Target, a TlpA family protein disulfide reductase from Micrococcales: MTTDHPGKVVVVNVWASWCGPCRKEAPDLAAASRDTAKTARFVGLNIRDDREAAQAFTRAFKTPYPSIFDPEGKQLVKFSGQLSTTAIPTTLVIDRAGRSAARITGPVDRDTLAALITDTANGK

Starting nanobody, numbered sequentially along the chain: EVQLQASGGGLVQAGGSLRLSCAASGSDIDDLIMAWYRQSPGKERELVAKSSVIFRKYADSVKGRFTISNDAAKNTVDLQMNSLKPEDTAVYYCNAEKLSWVGEPPTDDDVWGQGTQVTVSS

All structures and binding effects described here are inferred by computation, and none has been measured.

## Candidate 1

What does D30R + I33V + G103L do to the starting nanobody?

Predicted affinity is essentially unchanged. In CDR1, Asp30 forms a salt bridge with target Arg41, whereas Arg30 puts two positive charges close together. Val33 loses isoleucine's faint contacts with target Gln75 and Lys78. In CDR3, Leu103 packs against target Gln55 and Thr58, where glycine only grazes Gln55. Gains and losses may cancel, but their shares cannot be separated. The starting design remains the current lead.

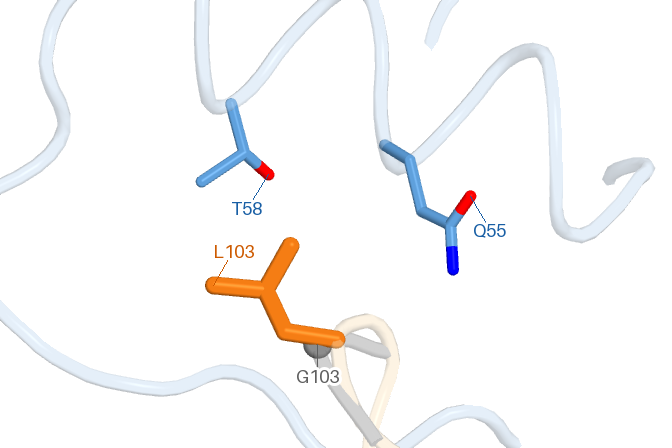
G103L beside target Gln55 and Thr58, with the old side chain in gray, the new one in orange and target residues in blue. The close-ups each come from a single predicted structure, whose polar contacts are dashed; only those that persist from model to model count as bonds in the text.

## Candidate 2

How does W101L in CDR3 affect the interface?

Predicted binding stays about the same, so the current lead stands. Trp101 lies against target Val43, Pro66, Ser67 and Ile68. Leucine keeps only the Ile68 packing, along with the backbone hydrogen bond to target Arg51. Much of the large ring therefore seems dispensable.

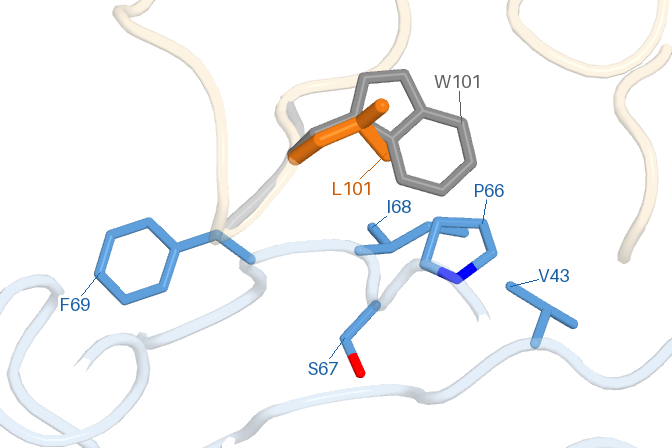
W101L with target Val43, Pro66, Ser67, Ile68 and Phe69.

## Candidate 3

What follows from I33R + S100D + V102H?

Predicted affinity decreases, and the mutations are dropped. No reliable pose emerges, so only the old contacts offer clues. Ile33 sits at the edge of the interface, Ser100 hydrogen-bonds to target Arg51 and Phe69, and Val102 nestles among target Asn46, Ala54, Gln55, Ser67 and Phe69. Histidine could be too bulky or polar for that pocket, but any of the mutations might be responsible.

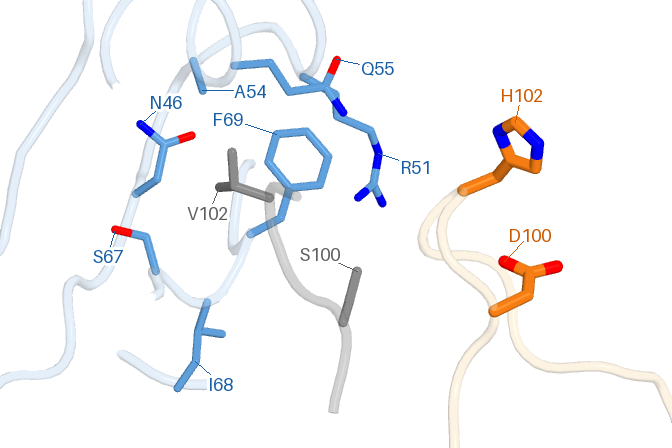
V102H and S100D laid onto the earlier design's pose, near target residues including Arg51, Gln55 and Phe69.

## Candidate 4

What happens with S100K in CDR3?

Predicted affinity holds steady, and the current lead is kept. Lysine gives up serine's hydrogen bond to target Arg51 but preserves the main-chain bond with target Phe69. Elsewhere, binder Ile54 gains contact with target Leu45. The backbone probably matters more than the side chain at position 100.

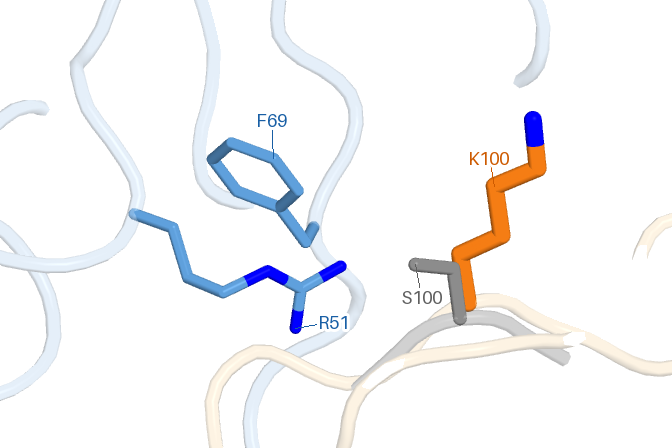
S100K with target Arg51 and Phe69.

## Candidate 5

How does S100F compare with the current lead?

The two are predicted to bind about equally, and serine stays. Again the bond to target Arg51 disappears while the backbone pairing with target Phe69 survives. The ring finds no packing partner, and binder Val102 loses its backbone bond to target Gln55. Tolerance of both lysine and phenylalanine suggests that this side chain has room to spare.

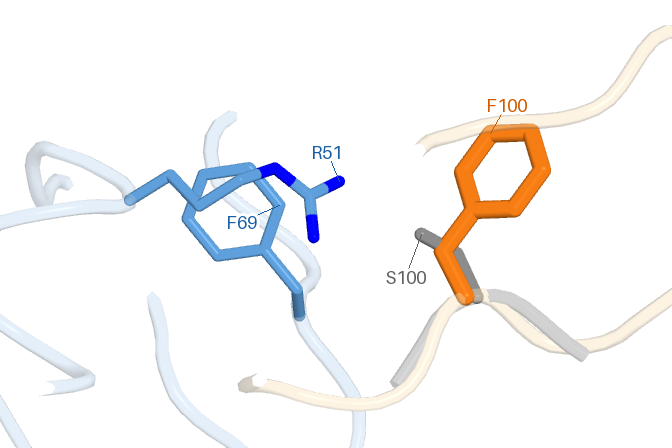
S100F with target Arg51 and Phe69.

## Candidate 6

What is the effect of V102Y in CDR3?

Predicted binding is weaker, so valine is retained. Val102 fills its pocket while its backbone bonds to target Gln55 and Ser67. The tyrosine variant has no dependable pose to inspect, but a plausible inference is that the ring outgrows a space suited to a small, branched side chain.

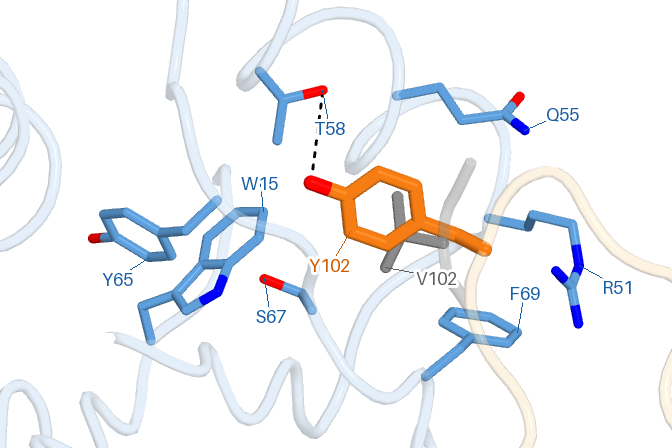
V102Y amid target residues including Trp15, Gln55, Ser67 and Phe69.

## Candidate 7

What comes of G103A in CDR3?

Predicted affinity increases greatly, and this candidate becomes the current lead. Like glycine, alanine only brushes target Gln55. Nearby, binder Pro105 now packs against target Arg51, while binder Glu104 loses its backbone bond to that residue.

This modest exchange does not explain so large a gain. Alanine allows fewer backbone conformations than glycine and may steady the loop in its bound shape. Leucine could do likewise, but in candidate 1 its effect is mixed with those of other mutations.

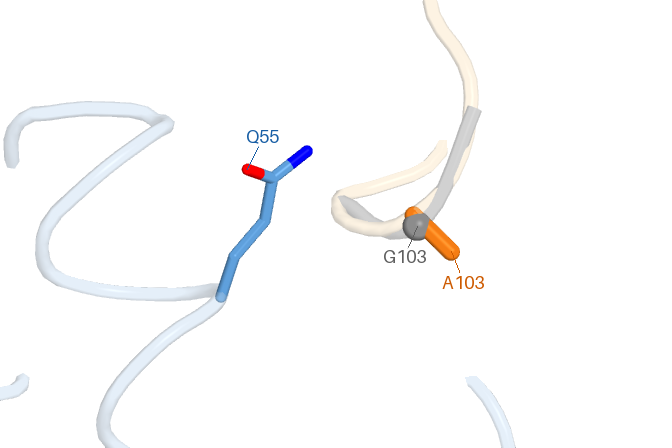
G103A beside target Gln55.

## Candidate 8

Where does I33H in CDR1 take the design?

It makes predicted binding much weaker and is discarded. Ile33 only skims target Gln75, and the histidine variant cannot be placed with confidence. Losing so light a contact hardly accounts for the result. Isoleucine may instead support the nanobody's own loops, a role that the similar valine of candidate 1 could also fill.

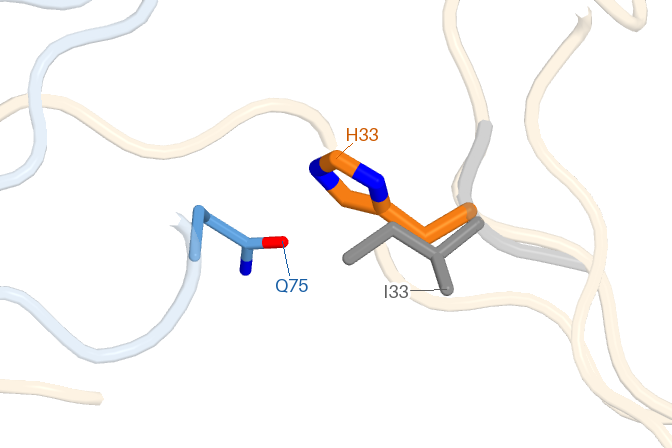
I33H laid onto the earlier design's pose, beside target Gln75.

## Candidate 9

What does R56K in CDR2 change?

Predicted affinity scarcely moves, and the current lead keeps its arginine. Both side chains are positive, and neither makes a lasting target contact in this pose. Backbone hydrogen bonds appear from binder Asn70 to target Asp4 and from binder Glu104 to target Arg51, with no evident benefit.

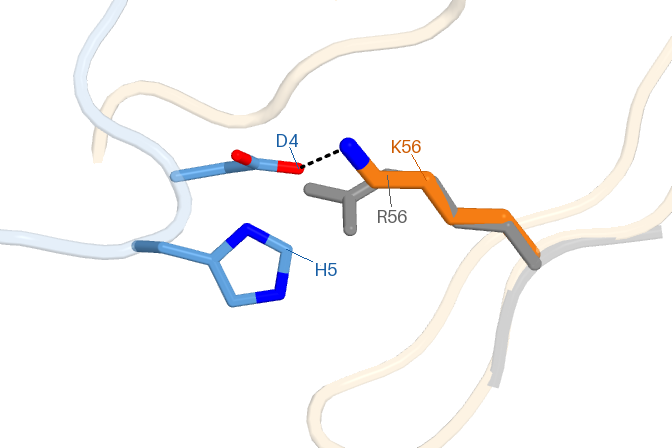
R56K with target Asp4 and His5.

## Candidate 10

How does D30L + D31I + V53L fare?

Predicted affinity decreases sharply, and the set is not adopted. Leu30 exchanges the salt bridge with target Arg41 for a glancing contact, while Ile31, like the aspartate before it, has no steady partner. In CDR2, Val53 lightly touches target Val10, Arg41 and Ile68, and Leu53 just reaches target Val10 and Val43.

The nanobody shifts, and binder Ile54 loses its packing on target Val12 and Val43. Binder Lys50 moves away from the like charge of target Lys78, but this apparently cannot offset contacts lost without good replacements.

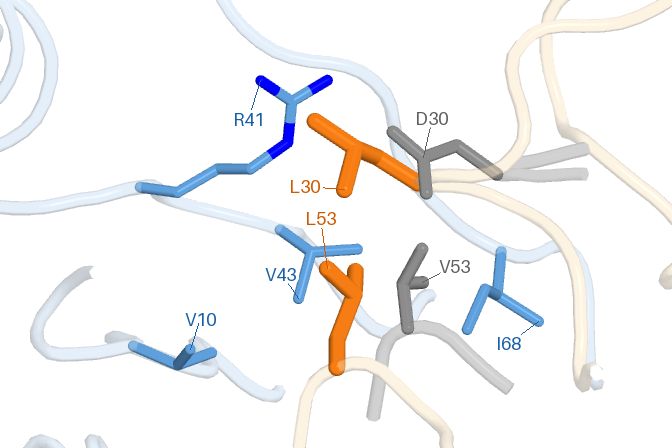
V53L and D30L with target Val10, Arg41, Val43 and Ile68.

## Candidate 11

What results from W101T?

Predicted binding is weaker, leaving the current lead in place. Threonine keeps the backbone bond to target Arg51 but none of tryptophan's packing, including the contact with target Ile68 that leucine preserves in candidate 2. Binder Ile54 also leaves target Val43, and binder Pro105 leaves target Arg51 as binder Glu104 regains its bond there. Position 101 appears to need a nonpolar side chain long enough to reach Ile68.

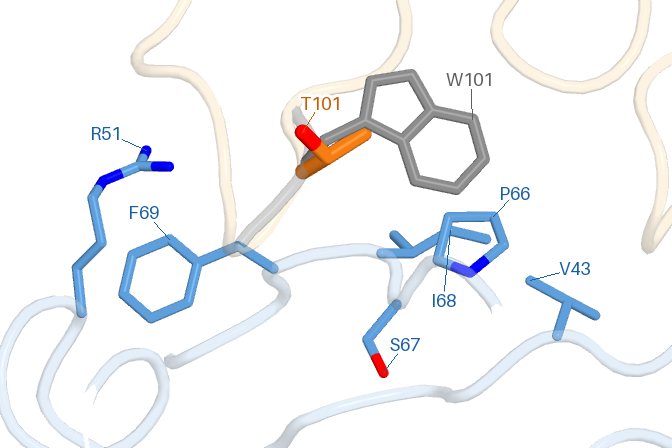
W101T with target Val43, Arg51 and Pro66 through Phe69.

## Candidate 12

How does D30L + D31I + W101L fare?

Predicted affinity increases, and all three mutations enter the current lead. Leu30 now packs against target Val10 and Arg41, and Ile31 against target Pro66. Leu101 keeps target Ile68 and the backbone bond to target Arg51, so Ile31 covers a proline that tryptophan has vacated.

The pose shifts here too. Binder Asp28 takes over the salt bridge with target Arg41, framework Ala72 bonds to that arginine through its backbone, and binder Leu99 meets target Gln75. Binder Lys50 withdraws from target Lys78, while binder Ile54 loses target Val43 and Ile68.

Candidate 10 has the same CDR1 mutations, and W101L alone is neutral in the starting design. The gain therefore seems to depend on the combination, with no single mutation earning the credit.

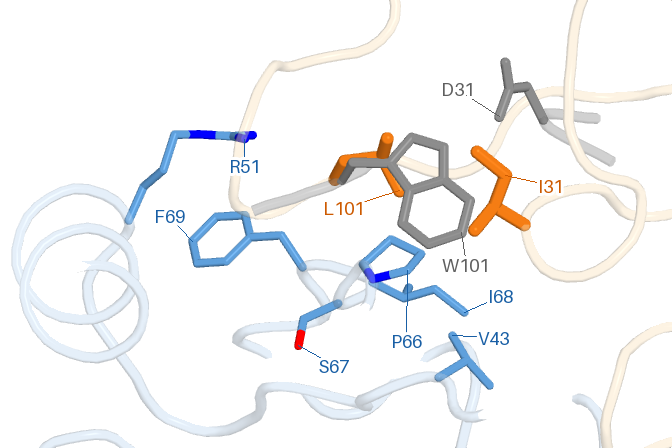
W101L and D31I with target Val43, Arg51 and Pro66 through Phe69.

## Candidate 13

What does V102L do in the pocket?

Predicted affinity decreases, so Val102 stays. Leucine keeps most of valine's contacts, loses target Asn46, and adds packing on target Trp15 and Arg51 plus a backbone bond to Arg51. Farther away, however, binder Ile31 parts from target Pro66 and binder Ala72 from target Arg41. The longer side chain may nudge the whole nanobody out of position, consistent with the lower predicted affinity of the tyrosine and histidine variants.

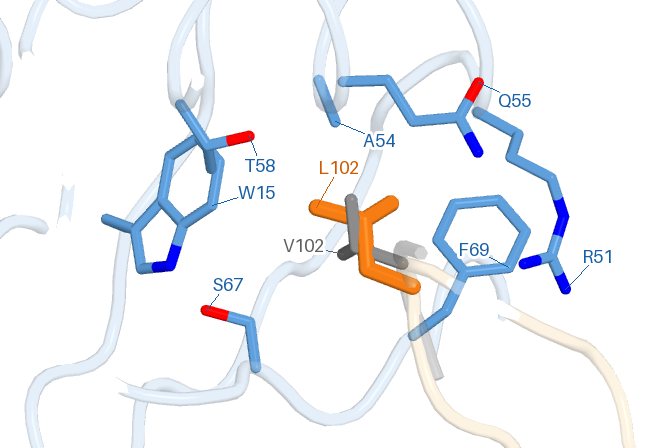
V102L amid target residues including Trp15, Arg51, Gln55 and Phe69.

## Candidate 14

What is the outcome of F55W in CDR2?

Predicted binding is stronger, making this the current lead. In the preceding pose, Phe55 rests on target Phe79 and Ser80. Tryptophan instead packs against Gln75 and Lys78 on the target helix and hydrogen-bonds to Gln75. Its indole offers both a broad face and an NH donor, which phenylalanine lacks. That pairing probably outweighs binder Leu99's lost contact with target Gln75.

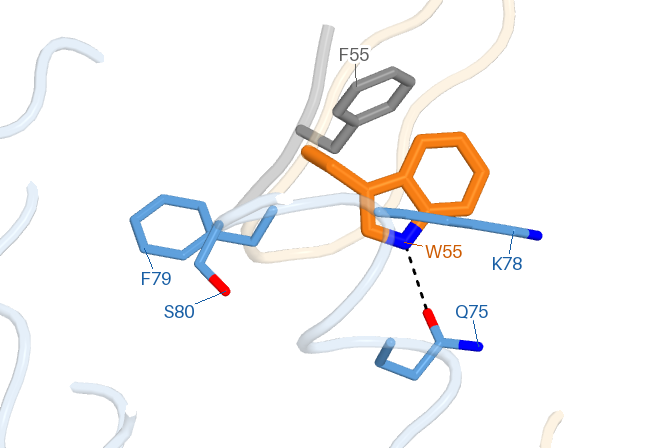
F55W with target Gln75, Lys78, Phe79 and Ser80.

## Candidate 15

How does the design respond to I33P?

Predicted binding is far weaker, and isoleucine is kept. Proline grazes target Gln75 just as isoleucine does, but neighboring contacts rearrange. Binder Val53 and Ile54 both leave target Val12, reaching target Phe79 and Ile94 respectively. Ile54 also loses target Gln75, and binder Ile31 gains target Val43. Proline restricts the backbone and lacks an amide hydrogen, so it may distort the support for CDR2. As with histidine, the inferred problem is loop shape.

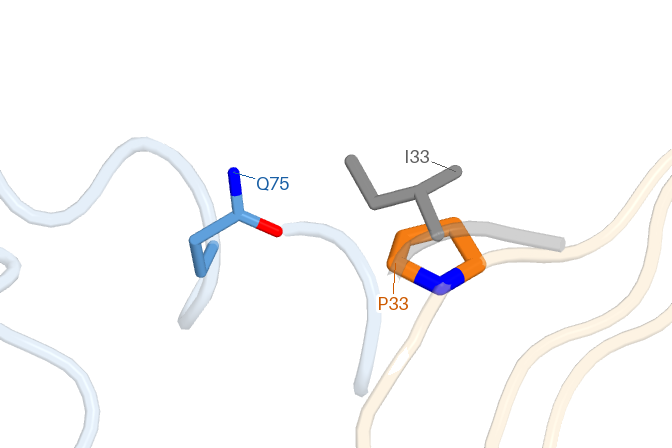
I33P beside target Gln75.

## What the target wants

The best design is candidate 14, carrying D30L + D31I + F55W + W101L + G103A. Its interface is modelled with confidence, and its predicted affinity is far higher than that of the starting nanobody.

Its sequence: EVQLQASGGGLVQAGGSLRLSCAASGSDILILIMAWYRQSPGKERELVAKSSVIWRKYADSVKGRFTISNDAAKNTVDLQMNSLKPEDTAVYYCNAEKLSLVAEPPTDDDVWGQGTQVTVSS

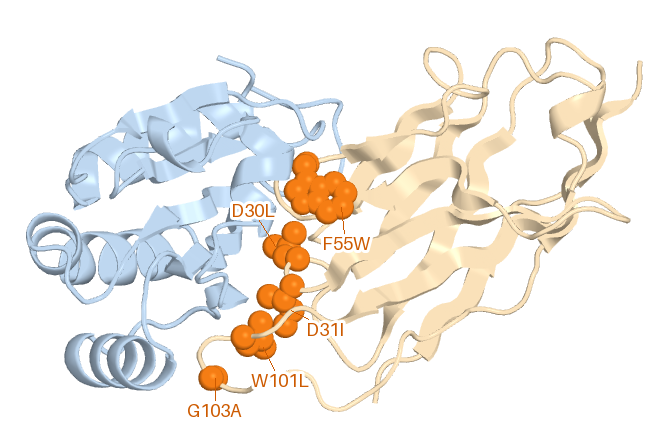
The whole final complex, with the target in pale blue, the binder in pale orange and side chains that differ from the start as orange spheres.

The predictions favor a CDR3 that pairs its backbone with target Ser67 and Phe69, through binder positions 102 and 100. Position 100 tolerates varied side chains, 101 needs a sizeable hydrophobe against target Ile68, 102 suits compact valine, and 103 prefers alanine to glycine.

In CDR2, they favor tryptophan at 55 against target Gln75 and Lys78, with Val53 and Ile54 covering target Val12. In CDR1, Leu30 and Ile31 cover target Val10 and Pro66 while Asp28 pairs with target Arg41, an arrangement that pays off with Leu101 and Val53 present.

The predictions argue against larger residues at binder position 102, threonine at 101, histidine or proline at 33, and Leu53 combined with the hydrophobic CDR1 pair. Extra local contacts are no advantage when they appear to unsettle the rest of the interface.